Scientist: How does an antibody grip a surface where charged glutamates and lysines lie right beside nonpolar side chains? That is the problem on this face of the enamine deaminase RidA.

The target sequence is MITRHIQGKIHHRIVEHGDTVYIGGLVATDKTKDMKGQAQEIFGKLEELLAQAGTSKEKLLQVMIYSAAFDQKDAFNEAWCEWLAPETFPVRAYIGGAELSPGTLVEVVTVASK

The starting Fv is VH: QVQLQHSGGGLEQPGGSLRISCAASGFTSSFHSSSWVRQAPGKGLQWVSTIIGDDDTTHYADSVRGRFTVSRDTSKNMVYLQMNSLRVEDTALYYCVKRKSIPLFWGQGTLVTVSS VL: DIQMTQSPATLSVSPGETVTLSCRASQSTMLFLAWYRHKAGQAPMILVSGITKRASGAPARFSGSGYGTEFTLTITSLQSEDFAVYYCLQSFQFPWTFGQGTKVEVK

Predicted complex (target, then binder):
């Protein structure tokens, strides 16, 4: 069974299939923040969406990280480790060189379990 | 302020069983994991076991695997350590340790003594 | 397993002195490195977490530093309650491992 939430123009923010939750790409709204600040804002938005889907950050399965600046990975990782305990880290990839909209340093795409 | 309240503990014979527990209060969110750490007399600190939130995945130190069982009751925000087949070397002060991310929160500990 | 090695094993110092304690990990702990002060009969007191972040409630005289696999706790102007055993802990992967401890004692 597929359930779709938060319809946008060309996508839904949340799609559920069985016990699996797919959350669309998230970016920070405040483009004046540095990498750590943008990541923190994204993680806050993600927690809200996970809760709306009836799950939590402890049940992350996969996080894809698209970054405009590979040399900012350590700053992203600082926000990451401040956010998650290592025993529940999902699978992850940090991809640099992404062309993102002006001011956007990072975009995060997430899969979680219920 | 987070407070971790221990209960249980006491004296037991080798081969016996004992259950200790830990209740969390003073906060509104769940922890990612709950752990037990112990310190035997004259020794350093040793991690014993962890139970991970939501899916109850468990991890054990080699010295206790098969004898100790960590569990929890989410409705009461309680964590338990069932200690079976106790040995003299299990004598220690046992601490409940909880976390959501980087910082760890420690209880005051409960004493378990195993002797003939 | 990540092995944690502390040095020195014992440090004999006078009140008011500044001391530096060392901790080395056999591999990366990411940010999951903490320092504790442990006085007999009490729960370990967290001093520093995340390598460098002083814990809430920890006195300002405590500071942490480090990079890679080498970590340092610095205590400025030692107080009477600072004569205790200090542990570093990695909580990055299971089994969690502590250093063997550094005993700071009165000279």
């Amino acid at each position: 069974m597929i359930t779709r939430h938060i319809q946008g123009k060309i996508h839904h923010r949340i799609v559920e299939h069985g016990d699996t939750v797919y959350i669309g790409g998230l970016v920070a709204t405040d483009k004046t923040k540095d990498m750590k600040g943008q990541a923190q804002e994204i993680f806050g938005k993600l927690e809200e969406l996970l809760a709306q889907a009836g799950t939590s950050k402890e049940k992350l399965l996969q996080v894809m990280i698209y970054s405009a600046a590979f040399d900012q990975k350590d700053a992203f990782n600082e926000a990451w480790c401040e956010w998650l305990a290592p025993e529940t880290f999902p699978v992850r990839a940090y991809i640099g060189g992404a062309e993102l909209s002006p001011g956007t340093l990072v975009e995060v795409v997430t899969v979680a379990s219920k | 302020q987070v407070q971790l309240q221990h209960s249980g503990g006491g004296l037991e014979q080798p081969g016996g069983s004992l259950r200790i527990s830990c209740a969390a209060s003073g906060f509104t969110s769940s922890f990612h994991s709950s752990s037990w750490v112990r310190q035997a007399p004259g020794k350093g600190l040793q991690w014993v076991s962890t139970i991970i939130g939501d899916d109850d995945t468990t991890h054990y130190a080699d010295s206790v695997r098969g004898r100790f069982t960590v569990s929890r009751d989410t409705s009461k925000n309680m964590v338990y350590l069932q200690m079976n087949s106790l040995r003299v070397e299990d004598t220690a002060l046992y601490y409940c340790v909880k976390r959501k991310s980087i910082p760890l929160f420690w209880g005051q500990g409960t004493l378990v003594t195993v002797s003939s | 397993d990540i092995q944690m090695t502390q040095s020195p094993a014992t440090l004999s110092v006078s009140p008011g002195e500044t001391v530096t304690l060392s901790c080395r990990a056999s591999q990366s702990t990411m940010l999951f490195l903490a320092w504790y002060r442990h006085k007999a009969g009490q729960a370990p007191m967290i001093l520093v977490s995340g390598i460098t972040k002083r814990a809430s409630g920890a006195p300002a005289r405590f500071s942490g530093s480090g990079y890679g696999t080498e970590f340092t706790l610095t205590i400025t102007s030692l107080q009477s309650e600072d004569f205790a055993v200090y542990y570093c802990l990695q909580s990055f992967q299971f089994p969690w491992t502590f250093g063997q401890g550094t005993k700071v004692e009165v000279k």

Colleague: It has to cover the nonpolar parts without burying a charge that lacks a partner. All structures and effects here are computed, not measured, with each effect coming from a comparison of modelled interfaces. HC and LC mark the antibody's heavy and light chains, each numbered sequentially, and residues without a prefix are the target's.

At the start, HC Arg99 forms a salt bridge with Glu87, and HC Ser33 hydrogen-bonds to it. LC Phe32 lies against Cys81, Pro86 and Phe89. This design is the template until a mutant improves on it.

Scientist: What does HC Ser30→Arg do?

Colleague: Predicted binding is essentially unchanged. Neither side chain keeps a steady contact from this CDR-H1 position, so the added charge apparently finds no partner. The template stays.

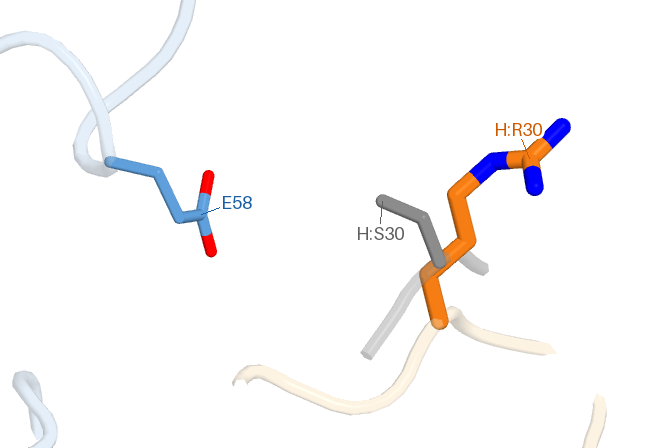
HC Ser30→Arg near Glu58, with the old side chain gray, the new one orange and target residues blue. In every panel, a dashed line is a polar contact in that particular model; the discussion ignores those that don't recur across predictions.

Scientist: And HC Arg99→Gly with LC Met30→Phe?

Colleague: Predicted binding is much weaker, with no reliable placement of the antibody. The CDR-H3 arginine covers Ala85 and Pro86 while pairing with Glu87, and glycine can do neither. That is a plausible cause, but the methionine touching Cys81 changes too.

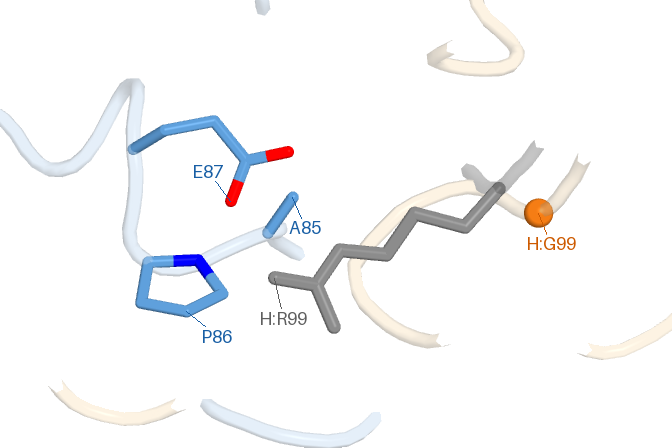
HC Arg99→Gly laid onto the template's pose, with Ala85, Pro86 and Glu87.

Scientist: What about HC Ser33→Asn with LC Phe32→Tyr?

Colleague: Together they leave predicted binding about where it is. Asparagine preserves serine's hydrogen bond to Glu87. Tyrosine keeps the ring's packing and adds hydrogen bonds to the backbone of Cys81 and Leu84, perhaps just repaying the cost of shedding water. Neither is kept.

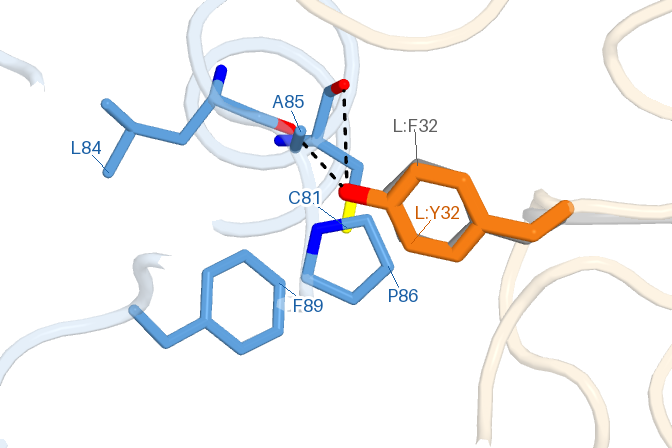
LC Phe32→Tyr with Cys81, Leu84, Ala85, Pro86 and Phe89.

Scientist: Suppose we combine HC His32→Phe and LC Phe94→Tyr.

Colleague: Much weaker binding is predicted, and the pose becomes uncertain. The histidine has no steady contact in the template, while the CDR-L3 phenylalanine rests against Glu87. One site loses polarity and the other gains a hydroxyl, and their effects can't be separated.

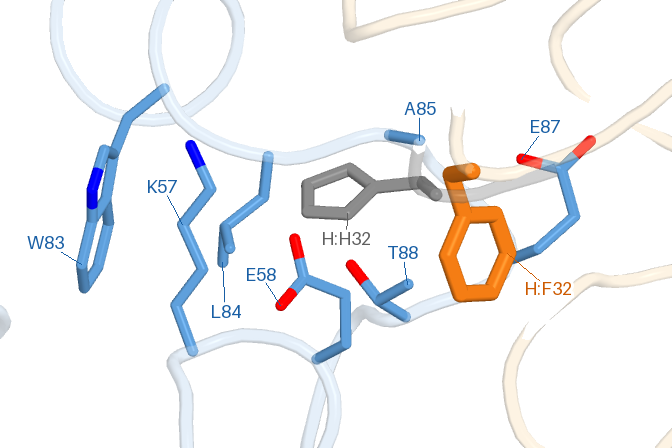
HC His32→Phe with nearby target residues, including Lys57, Glu58 and Glu87.

Scientist: How does HC Ser33→Tyr fare alone?

Colleague: Its predicted binding is far weaker, with no trustworthy pose. Serine donates a hydrogen bond to Glu87 at close range. Since asparagine also manages that, the likely trouble is a ring too bulky for the space.

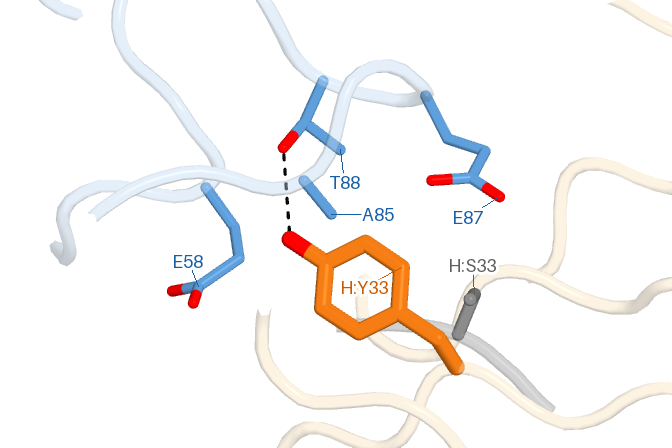
HC Ser33→Tyr with Glu58, Ala85, Glu87 and Thr88.

Scientist: And HC Lys100→Arg with LC Phe94→Tyr?

Colleague: Predicted binding is again much weaker, and the complex can't be placed with confidence. The lysine only grazes Trp83, Leu84 and Ala85, and arginine retains its charge. Suspicion falls on the recurring tyrosine beside Glu87, though it isn't isolated.

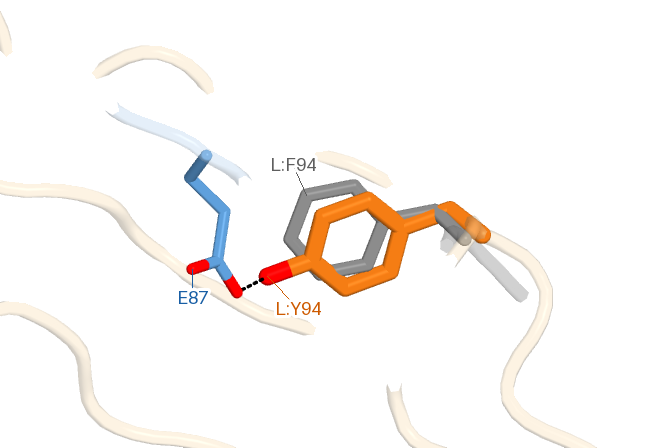
LC Phe94→Tyr beside Glu87.

Scientist: What happens with HC Ser101→Asn and LC Phe32→Asn?

Colleague: This mutant has far weaker predicted binding and no dependable pose. The serine hydrogen-bonds to the Glu82 backbone, and the CDR-L1 ring covers Cys81, Pro86 and Phe89. A small amide probably covers that nonpolar patch poorly, and the other asparagine may crowd the backbone.

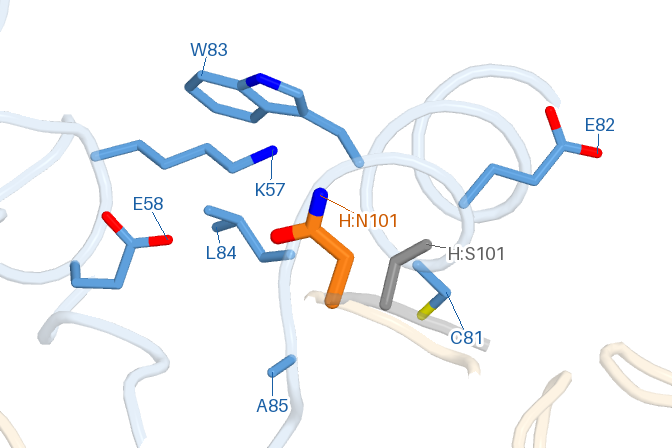
HC Ser101→Asn with nearby target residues, including Glu82, Trp83 and Leu84.

Scientist: What about HC Gly53→Ser?

Colleague: Predicted binding is stronger, and this becomes the template. Neither residue makes steady contact, so the effect seems indirect, perhaps through a less flexible CDR-H2. HC His32 now hydrogen-bonds to Glu87 in place of HC Ser33 and touches Thr88, while LC Met30 reaches Asn77.

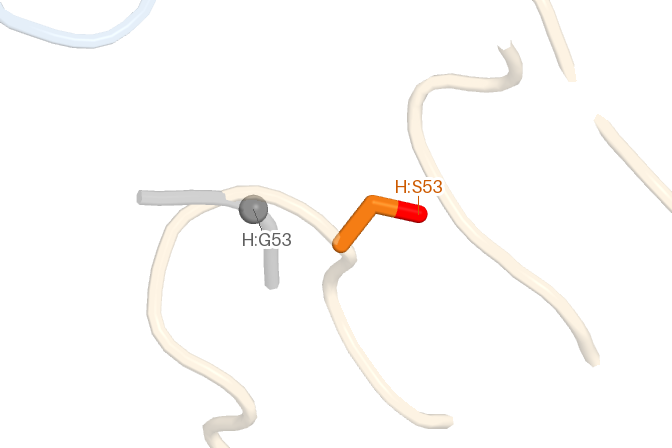
HC Gly53→Ser, with no target residue close enough to draw.

Scientist: On that template, what do HC Ser33→Thr and LC Phe94→Tyr do?

Colleague: They make predicted binding much weaker. Threonine touches Glu87, where the serine now lacks steady contact, and tyrosine adds a hydrogen bond to it. But HC His32 loses its own bond to Glu87, and HC Asp54 loses a salt bridge with Lys59. The new bond may come at the expense of better ones.

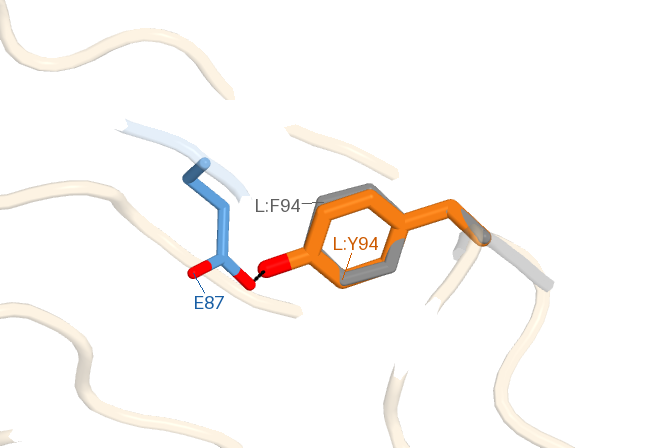
LC Phe94→Tyr with Glu87.

Scientist: And HC Asp55→Gly with HC Ser101→Ala?

Colleague: Stronger binding is predicted, so both enter the template. Alanine trades the backbone hydrogen bond for packing against Glu82, Trp83 and Leu84, a setting that may suit a methyl group. Glycine just brushes Lys59, where aspartate has no steady contact.

HC His32 gives up its bond to Glu87 and settles against Lys57, Glu58 and Leu84, while HC Asp54 loses its Glu58 contact and Lys59 salt bridge. Neither substitution can take sole credit.

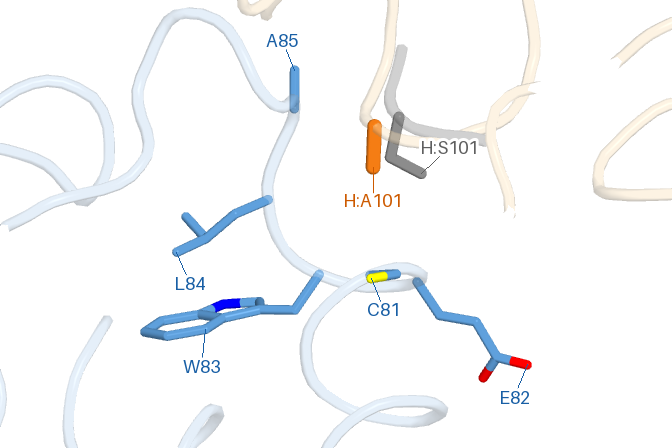
HC Ser101→Ala with Cys81, Glu82, Trp83, Leu84 and Ala85.

Scientist: What of LC Phe32→Leu with LC Lys53→Asn?

Colleague: Predicted binding becomes far weaker, leaving the pose in doubt. Leucine is nonpolar but lacks the flat face that covers Cys81, Pro86 and Phe89. Asparagine can't keep the CDR-L2 lysine's salt bridge with Glu82. Either loss could matter.

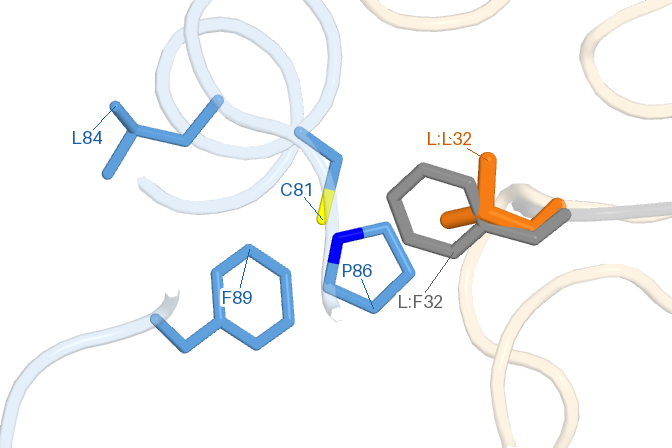
LC Phe32→Leu with Cys81, Leu84, Pro86 and Phe89.

Scientist: And HC Arg99→His with LC Phe92→Met?

Colleague: The prediction is much weaker binding, without a credible pose. Histidine is shorter and mostly neutral, an unlikely replacement in the Glu87 salt bridge. Methionine removes a ring from Pro86, which the arginine also touches, so both substitutions may disturb the same spot.

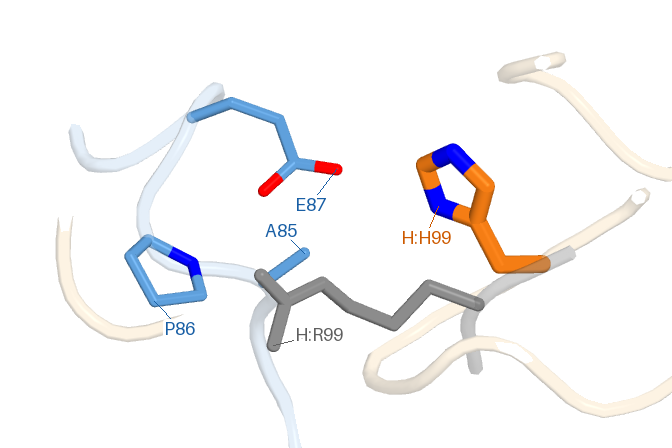
HC Arg99→His with Ala85, Pro86 and Glu87.

Scientist: What about restoring aspartate, HC Gly55→Asp, along with LC Phe94→Ile?

Colleague: Predicted binding holds about level, and the template stays. Aspartate skims Lys59 as glycine does, and isoleucine takes over the packing on Glu87, so a ring seems optional there. HC His32 shifts from Lys57 and Leu84 toward Glu87 and Thr88, and HC Ser33 loses the Glu87 hydrogen bond it has in this template.

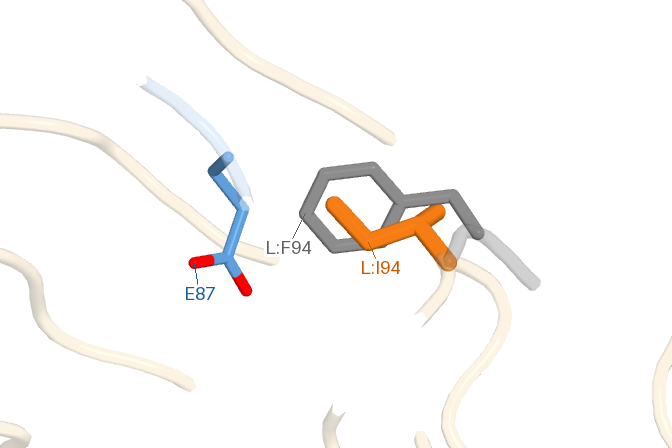
LC Phe94→Ile beside Glu87.

Scientist: How about HC Ser30→Met with HC Ile52→Arg?

Colleague: For that pair, predicted binding is much weaker. Methionine loses serine's faint touch on Glu58. Arginine packs against Glu87 as isoleucine does and hydrogen-bonds to its backbone, but forms no salt bridge. HC Ser33 comes off Glu87 and HC His32 off Leu84, which suggests crowding by the long side chain.

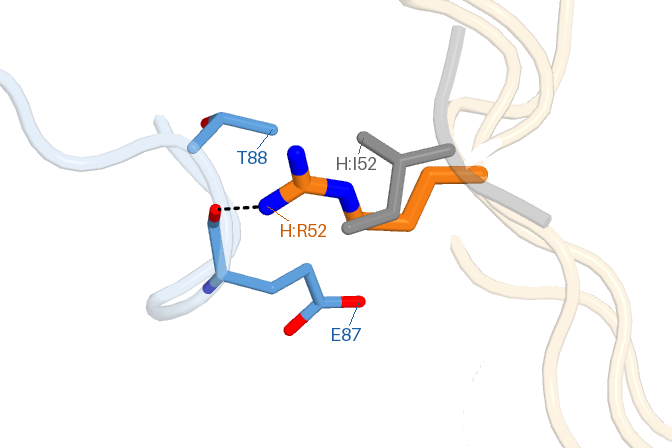
HC Ile52→Arg with Glu87 and Thr88.

Scientist: And HC His32→Gln with LC Lys53→Asn?

Colleague: Predicted binding is stronger, and both are kept. Glutamine retains histidine's packing on Lys57, Glu58, Leu84 and Ala85, leaves Thr88, and hydrogen-bonds to Glu58 and the Ala85 backbone. HC Asp54 touches Glu58 again. Asparagine gives up the Glu82 salt bridge, so the flexible amide of glutamine is the likelier source of the gain. It also suggests that leucine is the problem in the earlier LC Phe32→Leu pair.

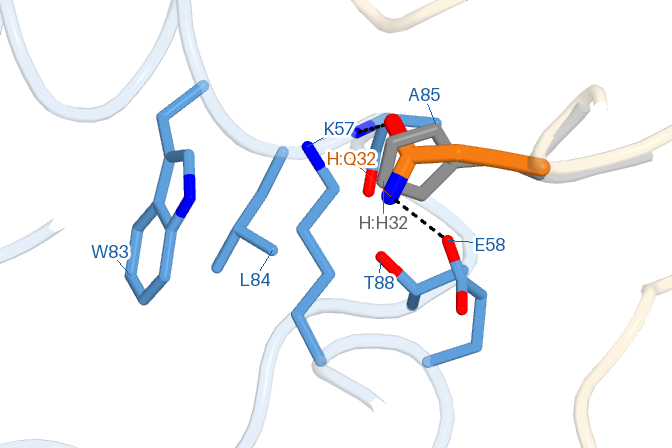
HC His32→Gln with Lys57, Glu58, Trp83, Leu84, Ala85 and Thr88.

Scientist: Which design comes out best overall?

Colleague: That one, with a confidently modelled interface and much stronger predicted binding than the start. It carries HC His32→Gln, HC Gly53→Ser, HC Asp55→Gly, HC Ser101→Ala and LC Lys53→Asn.

Its sequence is VH: QVQLQHSGGGLEQPGGSLRISCAASGFTSSFQSSSWVRQAPGKGLQWVSTIISDGDTTHYADSVRGRFTVSRDTSKNMVYLQMNSLRVEDTALYYCVKRKAIPLFWGQGTLVTVSS VL: DIQMTQSPATLSVSPGETVTLSCRASQSTMLFLAWYRHKAGQAPMILVSGITNRASGAPARFSGSGYGTEFTLTITSLQSEDFAVYYCLQSFQFPWTFGQGTKVEVK

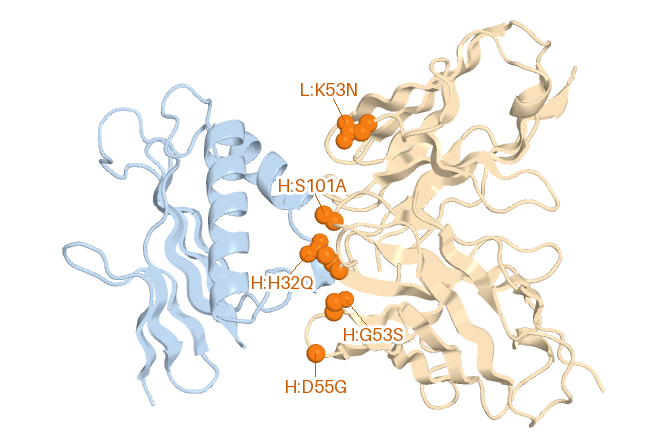
The whole final complex, with the target pale blue, the antibody pale orange and side chains that differ from the start as orange spheres.

Scientist: So what does this target want from a binder?

Colleague: Around Glu87, the predictions favor arginine at HC 99, a small hydrogen-bond donor at HC 33, and nonpolar side chains at HC 52 and LC 94. Over Cys81, Pro86 and Phe89 they favor aromatic rings at LC 32 and LC 92, with LC Met30, LC Leu31 and HC Ile102 also covering Cys81. They lean toward glutamine at HC 32 for Glu58 and Ala85, alanine at HC 101 against Trp83 and Leu84, and serine behind the interface at HC 53.

They disfavor a bulky ring at HC 33 and, with less certainty because those substitutions come in pairs, tyrosine at LC 94, arginine at HC 52, and losing HC Arg99 or the ring at LC 32. An added hydrogen bond offers no assurance of stronger predicted binding, especially when it displaces neighbouring contacts.